# Side-chain swaps in a minibinder designed against riboflavin synthase

The target was riboflavin synthase from Actinomycetota, the enzyme that catalyses the last step of riboflavin biosynthesis. Its binding site centred on a largely hydrophobic helix near the C-terminus, flanked by loops and polar groups.

The target sequence, possibly one domain of the protein, was: MFTGIVTSLGVVKKARARGRVLELEMEAPRLAREIEVGDSVSVNGVCLTATRTTRKAFSAQAMDETLSVTTIDSLKKGSIVNLEPAARLSDRIGGHMVQGHIDHTAPVVRIEDLEGARRIWFEPPEAVIRYLVPKGSIAIDGVSLTIVEVGRTSFQVALIPHTLEVTTLRDLSVGSVVNLEVDVMAKYVEKFVTAFNERGPAVSNDFVERDRH

The starting binder, with 64 residues in three helices, was: SDEEEEALVERAARAFKRAVRRQVDAGRGEDPLILFLYQVANYDTIKRYARRVLRQRRDAADAQ

This is the structural model for those sequences.
Amino acid sequence: MFTGIVTSLGVVKKARARGRVLELEMEAPRLAREIEVGDSVSVNGVCLTATRTTRKAFSAQAMDETLSVTTIDSLKKGSIVNLEPAARLSDRIGGHMVQGHIDHTAPVVRIEDLEGARRIWFEPPEAVIRYLVPKGSIAIDGVSLTIVEVGRTSFQVALIPHTLEVTTLRDLSVGSVVNLEVDVMAKYVEKFVTAFNERGPAVSNDFVERDRH
Amino acid sequence: SDEEEEALVERAARAFKRAVRRQVDAGRGEDPLILFLYQVANYDTIKRYARRVLRQRRDAADAQ
């Protein structure tokens, strides 16, 4: 489980395809000292497992399924990534609940700098946009953000200077592709309300019991 | 009407919060997902999601 509060940036030092696996080595001196082999780390919002650590770097592997539905396959030497180690039970929860399971990628379609904030529009598929609401949460490349507006085919977030300073989001341009993760609460509310609308207020909460993985 | 829709949204949001609380009362409050839903289930946010779902279902029914 992650929070969408990015704690550090990493630099890809090695990206090597071996069969159906992409092997990544990422330089991240602060993070590398905090994690152990077997720990989960969010890399641009994708939950990966650390397979090797050193004082300044860690390695992870991305399987073919992950490569096909995320931006991880495009990482190469020199790529900069958002990093967040998995939350511990005692950690405070900033942001929102982020699983590190990408729903879809989407392109940036518009950027405007206005009054000290950067507004960015993304054009995700219908399967994603149906879960989005103004003032709701979304994770973009692992960064928890509040949605400003939702149109028919796009949505907008506003980035404050701090977010731009400490994440890869400052480097986005029109045509950039990002990883999106929908707020899991939206999915649970959908499941419940669908049953509620058909059966009324006495609906069982089975939707929570059945989503174990 | 808008008033009827909002009343339904209110009832659905309250029922959702009660359903999450029942999961906690049934001894599932140690599940990180259930605990998350219980702790951060902001009523206004739940209503926003519920309203979107109800509108989507209405629009789908009207198209049939």

All structures and binding outcomes here were predictions, unsupported by experimental measurement. Each mutant was built on, and compared with, the best design so far, termed the baseline.

## 1. Arg28→Tyr and Leu33→Asp

Arg28→Tyr with Leu33→Asp left computed binding about level, and neither was kept. In binder helix 2, Leu33 had rested against target Tyr188; Asp33 hydrogen-bonded to it and touched target Met97. The binder's loop position 28 lost only marginal contact.

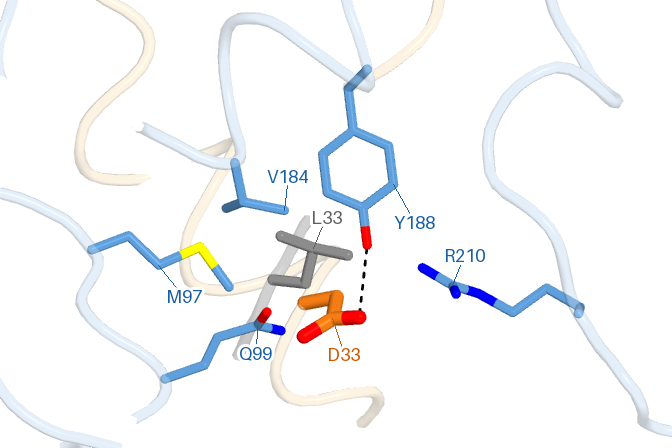
Leu33→Asp near target Met97, Tyr188 and Arg210, with the old side chain gray, the new one orange and target residues blue. Here and below, any dashes link polar atoms that lie close in one sampled model; the text counts only contacts that most of the models share.

## 2. Leu8→Gln

Predicted affinity was essentially unchanged by Leu8→Gln, so the baseline stood. Leu8, in binder helix 1, had only grazed target Phe196 and Asn197, and glutamine still grazed the latter. So peripheral a position probably contributed little.

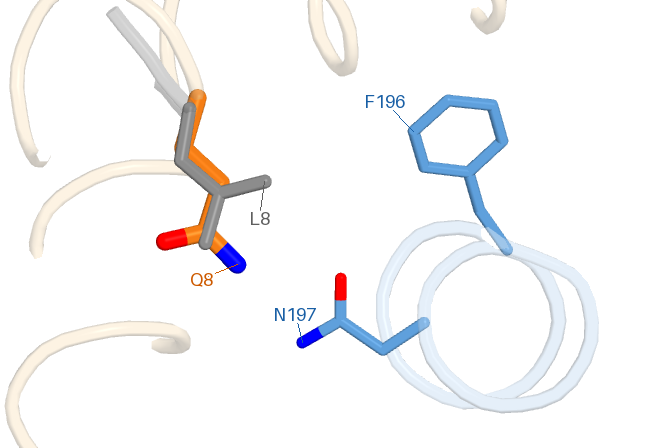
Leu8→Gln beside target Phe196 and Asn197.

## 3. Arg11→Lys

The calculation was indifferent to Arg11→Lys, which was not retained. Lysine preserved the positive charge on binder helix 1 and lay more fully against target Phe196, without evident benefit.

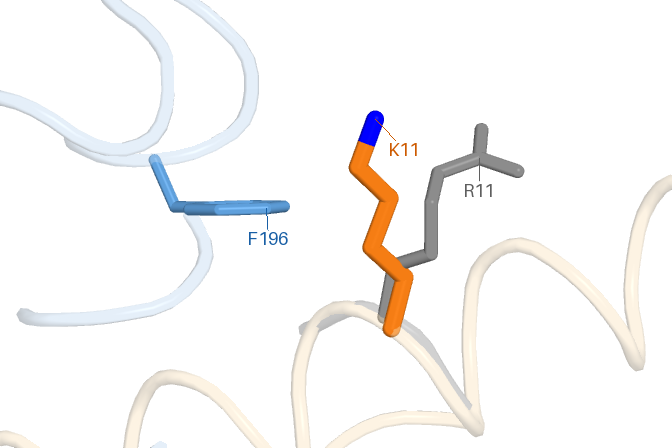
Arg11→Lys beside target Phe196.

## 4. Ala15→Tyr

With Ala15→Tyr, computed binding held steady and the baseline remained. Like alanine, this helix 1 tyrosine met target Phe192 and Phe196, and it added a hydrogen bond to target Arg199. However, the binder shifted and its Arg57 lost a salt bridge to target Glu198, perhaps offsetting the gain.

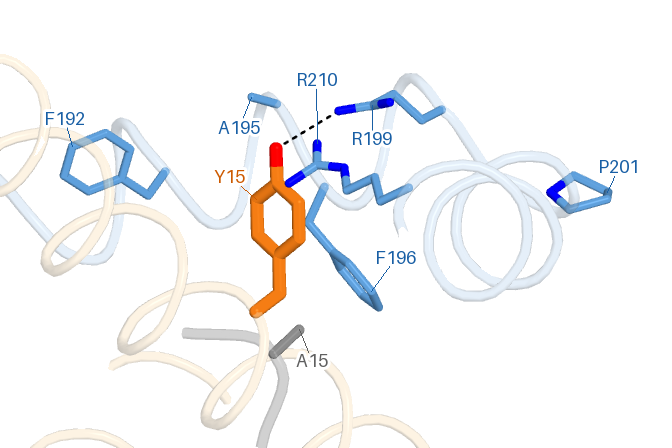
Ala15→Tyr among target Phe192, Phe196 and Arg199.

## 5. Ala15→Ile, Phe36→Leu and Tyr49→Trp

The mutant combining Ala15→Ile, Phe36→Leu and Tyr49→Trp was strongly disfavored by the calculation and discarded. In the baseline, binder Ala15 had touched target Phe192 and Phe196, and binder Phe36 had touched target Met97. Tyr49, in binder helix 3, had nestled among target Val133, Met185, Ala186 and Val189 while hydrogen-bonding to Asp183. The mutant could not be placed reliably on the target, so no new contacts explained the loss.

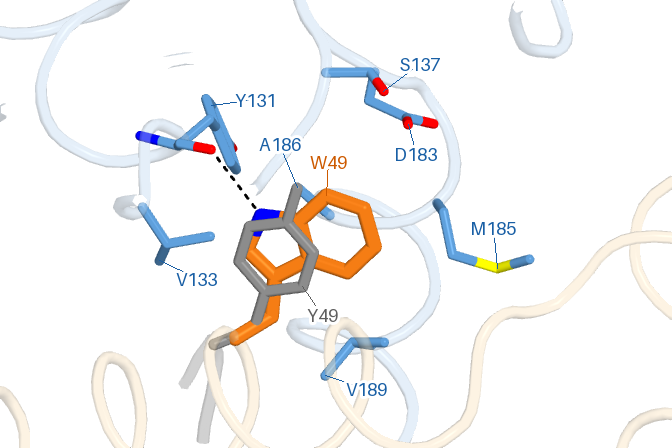
Tyr49→Trp with target Val133, Asp183, Met185 and Val189.

## 6. Ala19→Gln, Phe36→Met and Tyr49→Trp

Predicted affinity was lower with Ala19→Gln, Phe36→Met and Tyr49→Trp, and the baseline stayed. Binder Gln19 gained hydrogen bonds to the target backbone at Ser204 and Asn205, and binder Met36 reached target Met1 and Ile93. Trp49 kept the tyrosine's neighbours but hydrogen-bonded to the backbone of target Tyr131 instead of to Asp183. Present in this mutant and the last, tryptophan was a plausible but unisolated cause.

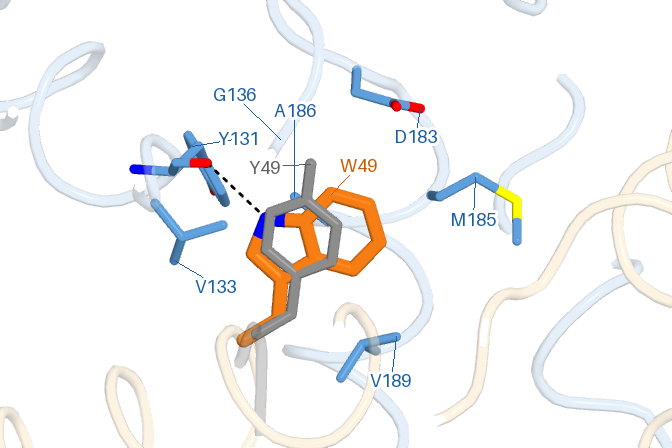
Tyr49→Trp with target Tyr131, Val133 and Asp183.

## 7. Leu35→Arg, Arg52→Lys and Gln56→Leu

Computed binding went up with Leu35→Arg, Arg52→Lys and Gln56→Leu, and all three entered the baseline. In binder helix 3, Lys52 kept arginine's hydrogen bonds to the backbone of target Ile129 and Leu132, though not Arg130. Binder Leu56 traded a backbone hydrogen bond for packing against target Arg130, whose aliphatic stem can suit a nonpolar partner. Binder Arg35 merely brushed target Leu89. No single swap could be credited.

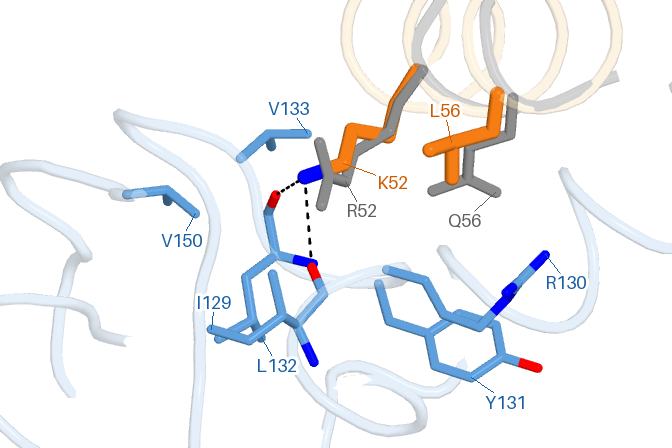
Arg52→Lys and Gln56→Leu beside target Ile129, Arg130, Leu132 and Val133.

## 8. Arg28→Pro and Ile46→Val

By the model, Arg28→Pro with Ile46→Val was about as likely to bind as the baseline, and was set aside. Binder position 28 lost a glancing contact with target Val208, while the shorter Val46 still skimmed target Val189. Neither original side chain had been closely engaged.

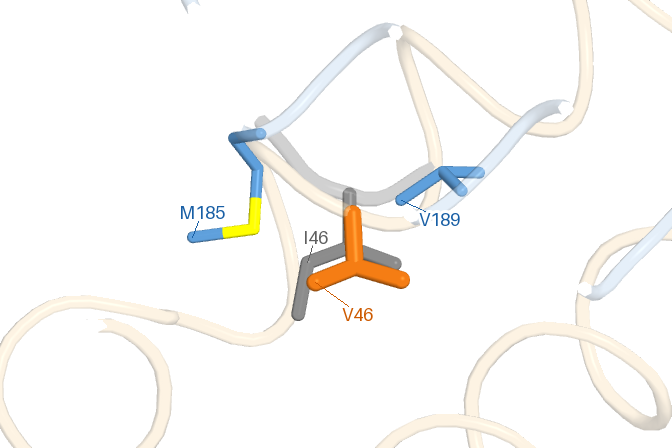
Ile46→Val near target Met185 and Val189.

## 9. Phe16→Arg

Phe16→Arg sent computed binding sharply down and was rejected. From binder helix 1, phenylalanine had lain against target Tyr188, Val189 and Phe192, whereas arginine retained only Tyr188, and nearby contacts rearranged. This lone swap suggested that the hydrophobic face of the target helix was poorly served by a flexible, charged side chain, which is costly to remove from water.

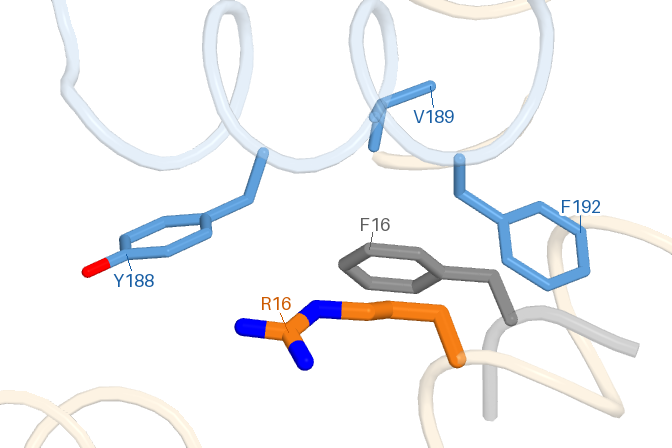
Phe16→Arg facing target Tyr188, Val189 and Phe192.

## 10. Phe16→Trp and Tyr49→Phe

Together, Phe16→Trp and Tyr49→Phe gave much lower predicted affinity, leaving the baseline in place. Binder Trp16 kept the old contacts and reached target Met185. Binder Phe49 retained its nonpolar partners but, lacking a hydroxyl, lost the hydrogen bond to target Asp183. Excess bulk, an unpartnered carboxylate or both may have been responsible.

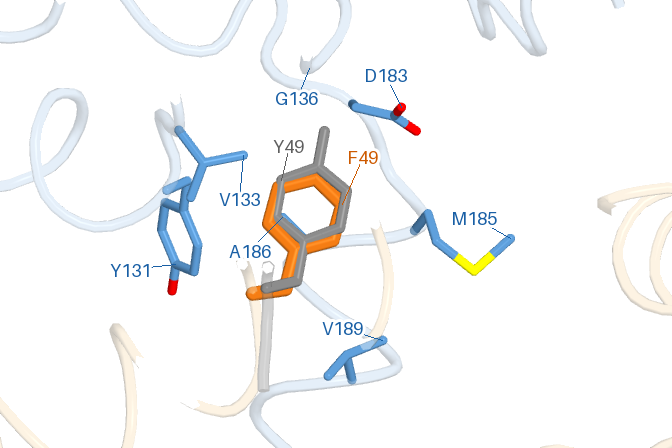
Tyr49→Phe with target Val133, Asp183, Met185 and Val189.

## 11. Phe36→Tyr

The calculation favored Phe36→Tyr, which was carried forward. In binder helix 2, the ring stayed against target His96, Met97, Val184 and Met185 and now reached Ile93, while its new hydroxyl hydrogen-bonded to target Asp183. Binder Tyr49 gave up its own bond to that aspartate. Position 36 was apparently a better place from which to satisfy the carboxylate.

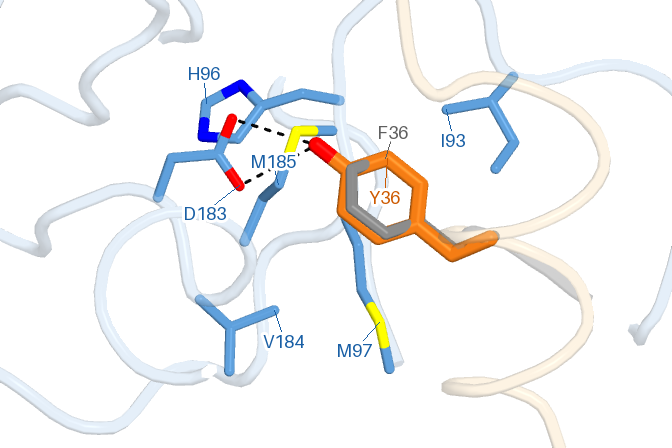
Phe36→Tyr among target His96, Met97, Asp183 and Met185.

## 12. Leu33→Asp and Val40→Lys

Leu33→Asp with Val40→Lys gave higher predicted affinity and became the baseline. Binder Asp33 gave up leucine's contact with target Met97, but hydrogen-bonded to target Tyr188 and formed a salt bridge with target Arg210. Binder Lys40 kept valine's contact with target Ile93 and added a hydrogen bond to its backbone. Because Asp33 had appeared in the neutral first mutant, the gain might have reflected Lys40, the newly formed salt bridge or both.

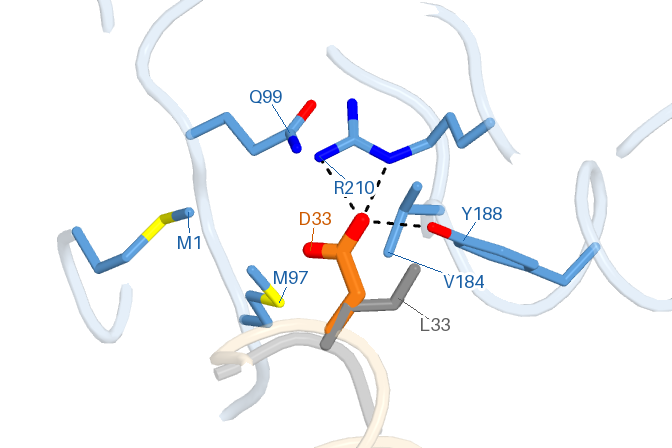
Leu33→Asp with target Met97, Tyr188 and Arg210.

## 13. Ala15→Phe and Ile34→Lys

The mutant carrying Ala15→Phe and Ile34→Lys was less likely to bind, by the model, and was dropped. Binder Phe15 added contact with target Pro201, while binder Ala19 parted from target Phe192. Binder Lys34 still touched target Phe207. Since tyrosine had been tolerated at position 15, bulk alone seemed an incomplete explanation; placing a charge beside Phe207 may have contributed.

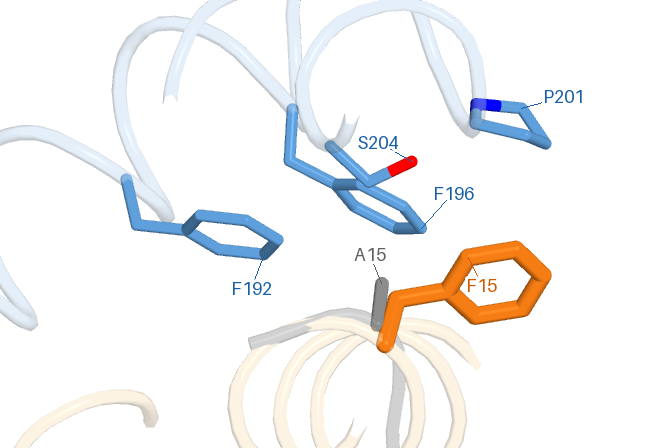
Ala15→Phe near target Phe192, Phe196 and Pro201.

## 14. Arg48→Tyr, Tyr49→Gln and Leu56→Glu

After Arg48→Tyr, Tyr49→Gln and Leu56→Glu, computed binding went down, and none was kept. Binder Tyr48 removed a positive charge near target Lys135. Binder Gln49 hydrogen-bonded to the backbone of target Ala186 but lost Val133 and Met185. Binder Glu56 formed a salt bridge with target Arg130, yet approached the target's like-charged Glu190. Lost packing and new repulsion plausibly outweighed the polar gains.

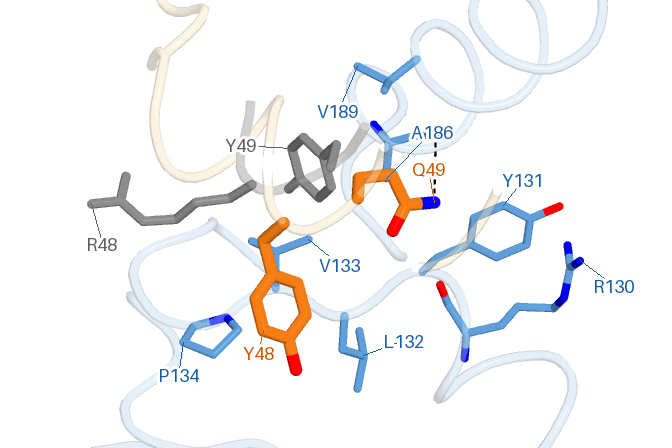
Tyr49→Gln and Arg48→Tyr near target Val133, Pro134, Ala186 and Val189.

## 15. Arg22→Asp and Gln23→Leu

Predicted affinity scarcely moved with Arg22→Asp and Gln23→Leu, so the baseline held. In binder helix 1, position 22 released target Asn205, while Leu23 picked it up and stayed against target Phe207, possibly an even exchange.

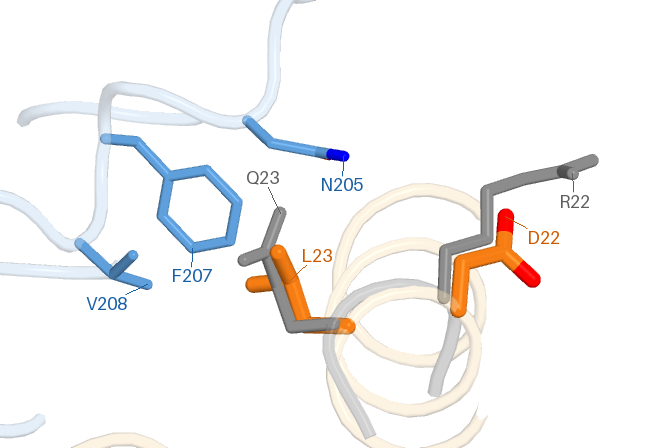
Gln23→Leu and Arg22→Asp beside target Asn205, Phe207 and Val208.

## 16. Arg18→Leu and Lys52→Asp

Arg18→Leu with Lys52→Asp was disfavored by the calculation and not adopted. Binder position 18 had no lasting target contact in either form, making position 52 the likelier cause. Aspartate still touched target Val133 but lost Arg130 and the hydrogen bonds to the target backbone at Ile129 and Leu132. A short carboxylate cannot replace lysine as a donor to backbone carbonyls.

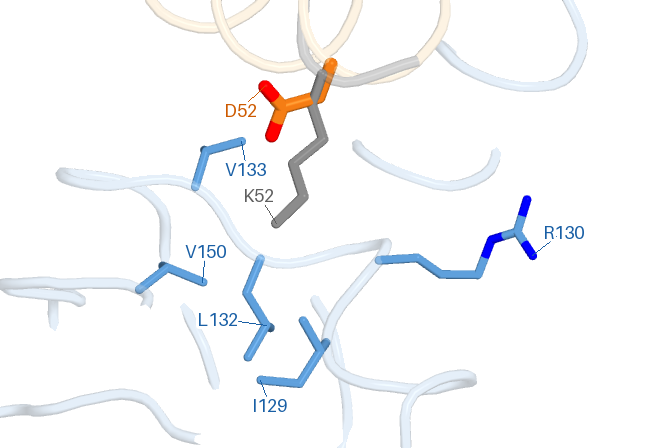
Lys52→Asp beside target Ile129, Arg130, Leu132 and Val133.

## 17. Gln23→Leu, Ala41→Gly and Ile46→Val

Gln23→Leu, Ala41→Gly and Ile46→Val made no appreciable difference to computed binding and were not retained. Binder Leu23 extended its contact from target Phe207 to Asn205 and Val208, whereas Gly41, in a binder loop, largely withdrew from target Met185. Binder Val46 remained against target Val189. Small gains and losses may have cancelled.

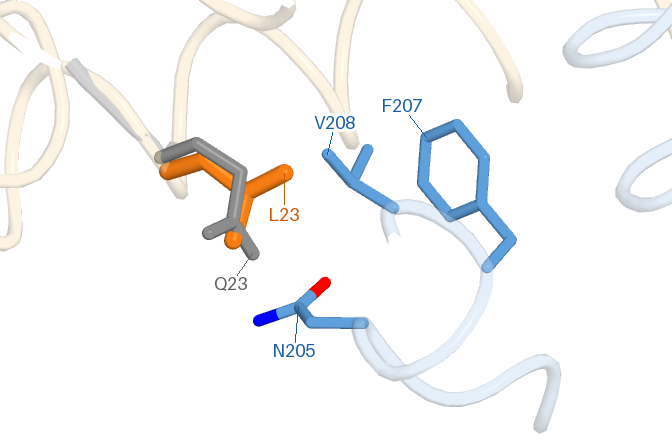
Gln23→Leu with target Asn205, Phe207 and Val208.

## The final design and the target's preferences

The best design was mutant 12, carrying Leu33→Asp, Leu35→Arg, Phe36→Tyr, Val40→Lys, Arg52→Lys and Gln56→Leu. Its predicted affinity was far higher than that of the starting binder, and its interface was modelled with confidence.

Its sequence was: SDEEEEALVERAARAFKRAVRRQVDAGRGEDPDIRYLYQKANYDTIKRYARKVLRLRRDAADAQ

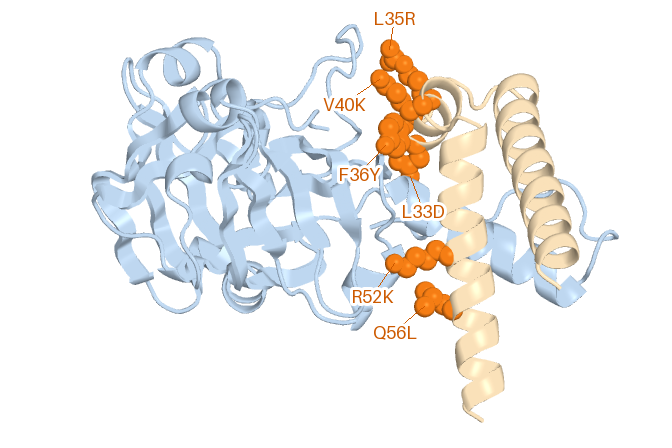
The final complex, with the target pale blue, the binder pale orange and side chains differing from the start as orange spheres.

The predictions favored an aromatic centre on the binder: phenylalanine at 16 against target Tyr188, Val189 and Phe192, tyrosine at 36 bonding to target Asp183, and tyrosine at 49 against target Val133 and Met185. Single swaps supported the first two; every replacement of Tyr49 was disfavored, but always alongside other changes.

Around this centre, on the evidence of combined swaps, the predictions favored aspartate at 33 facing target Tyr188 and Arg210, lysines at 40 and 52 donating hydrogen bonds to the target backbone, and leucine at 56 against target Arg130. Binder positions 8, 11, 22, 23, 28, 41 and 46 tolerated the swaps tried. The calculations argued most clearly against arginine at binder position 16 and, more tentatively, against tryptophan at 16 or 49, lysine at 34, and acidic side chains at 52 or 56.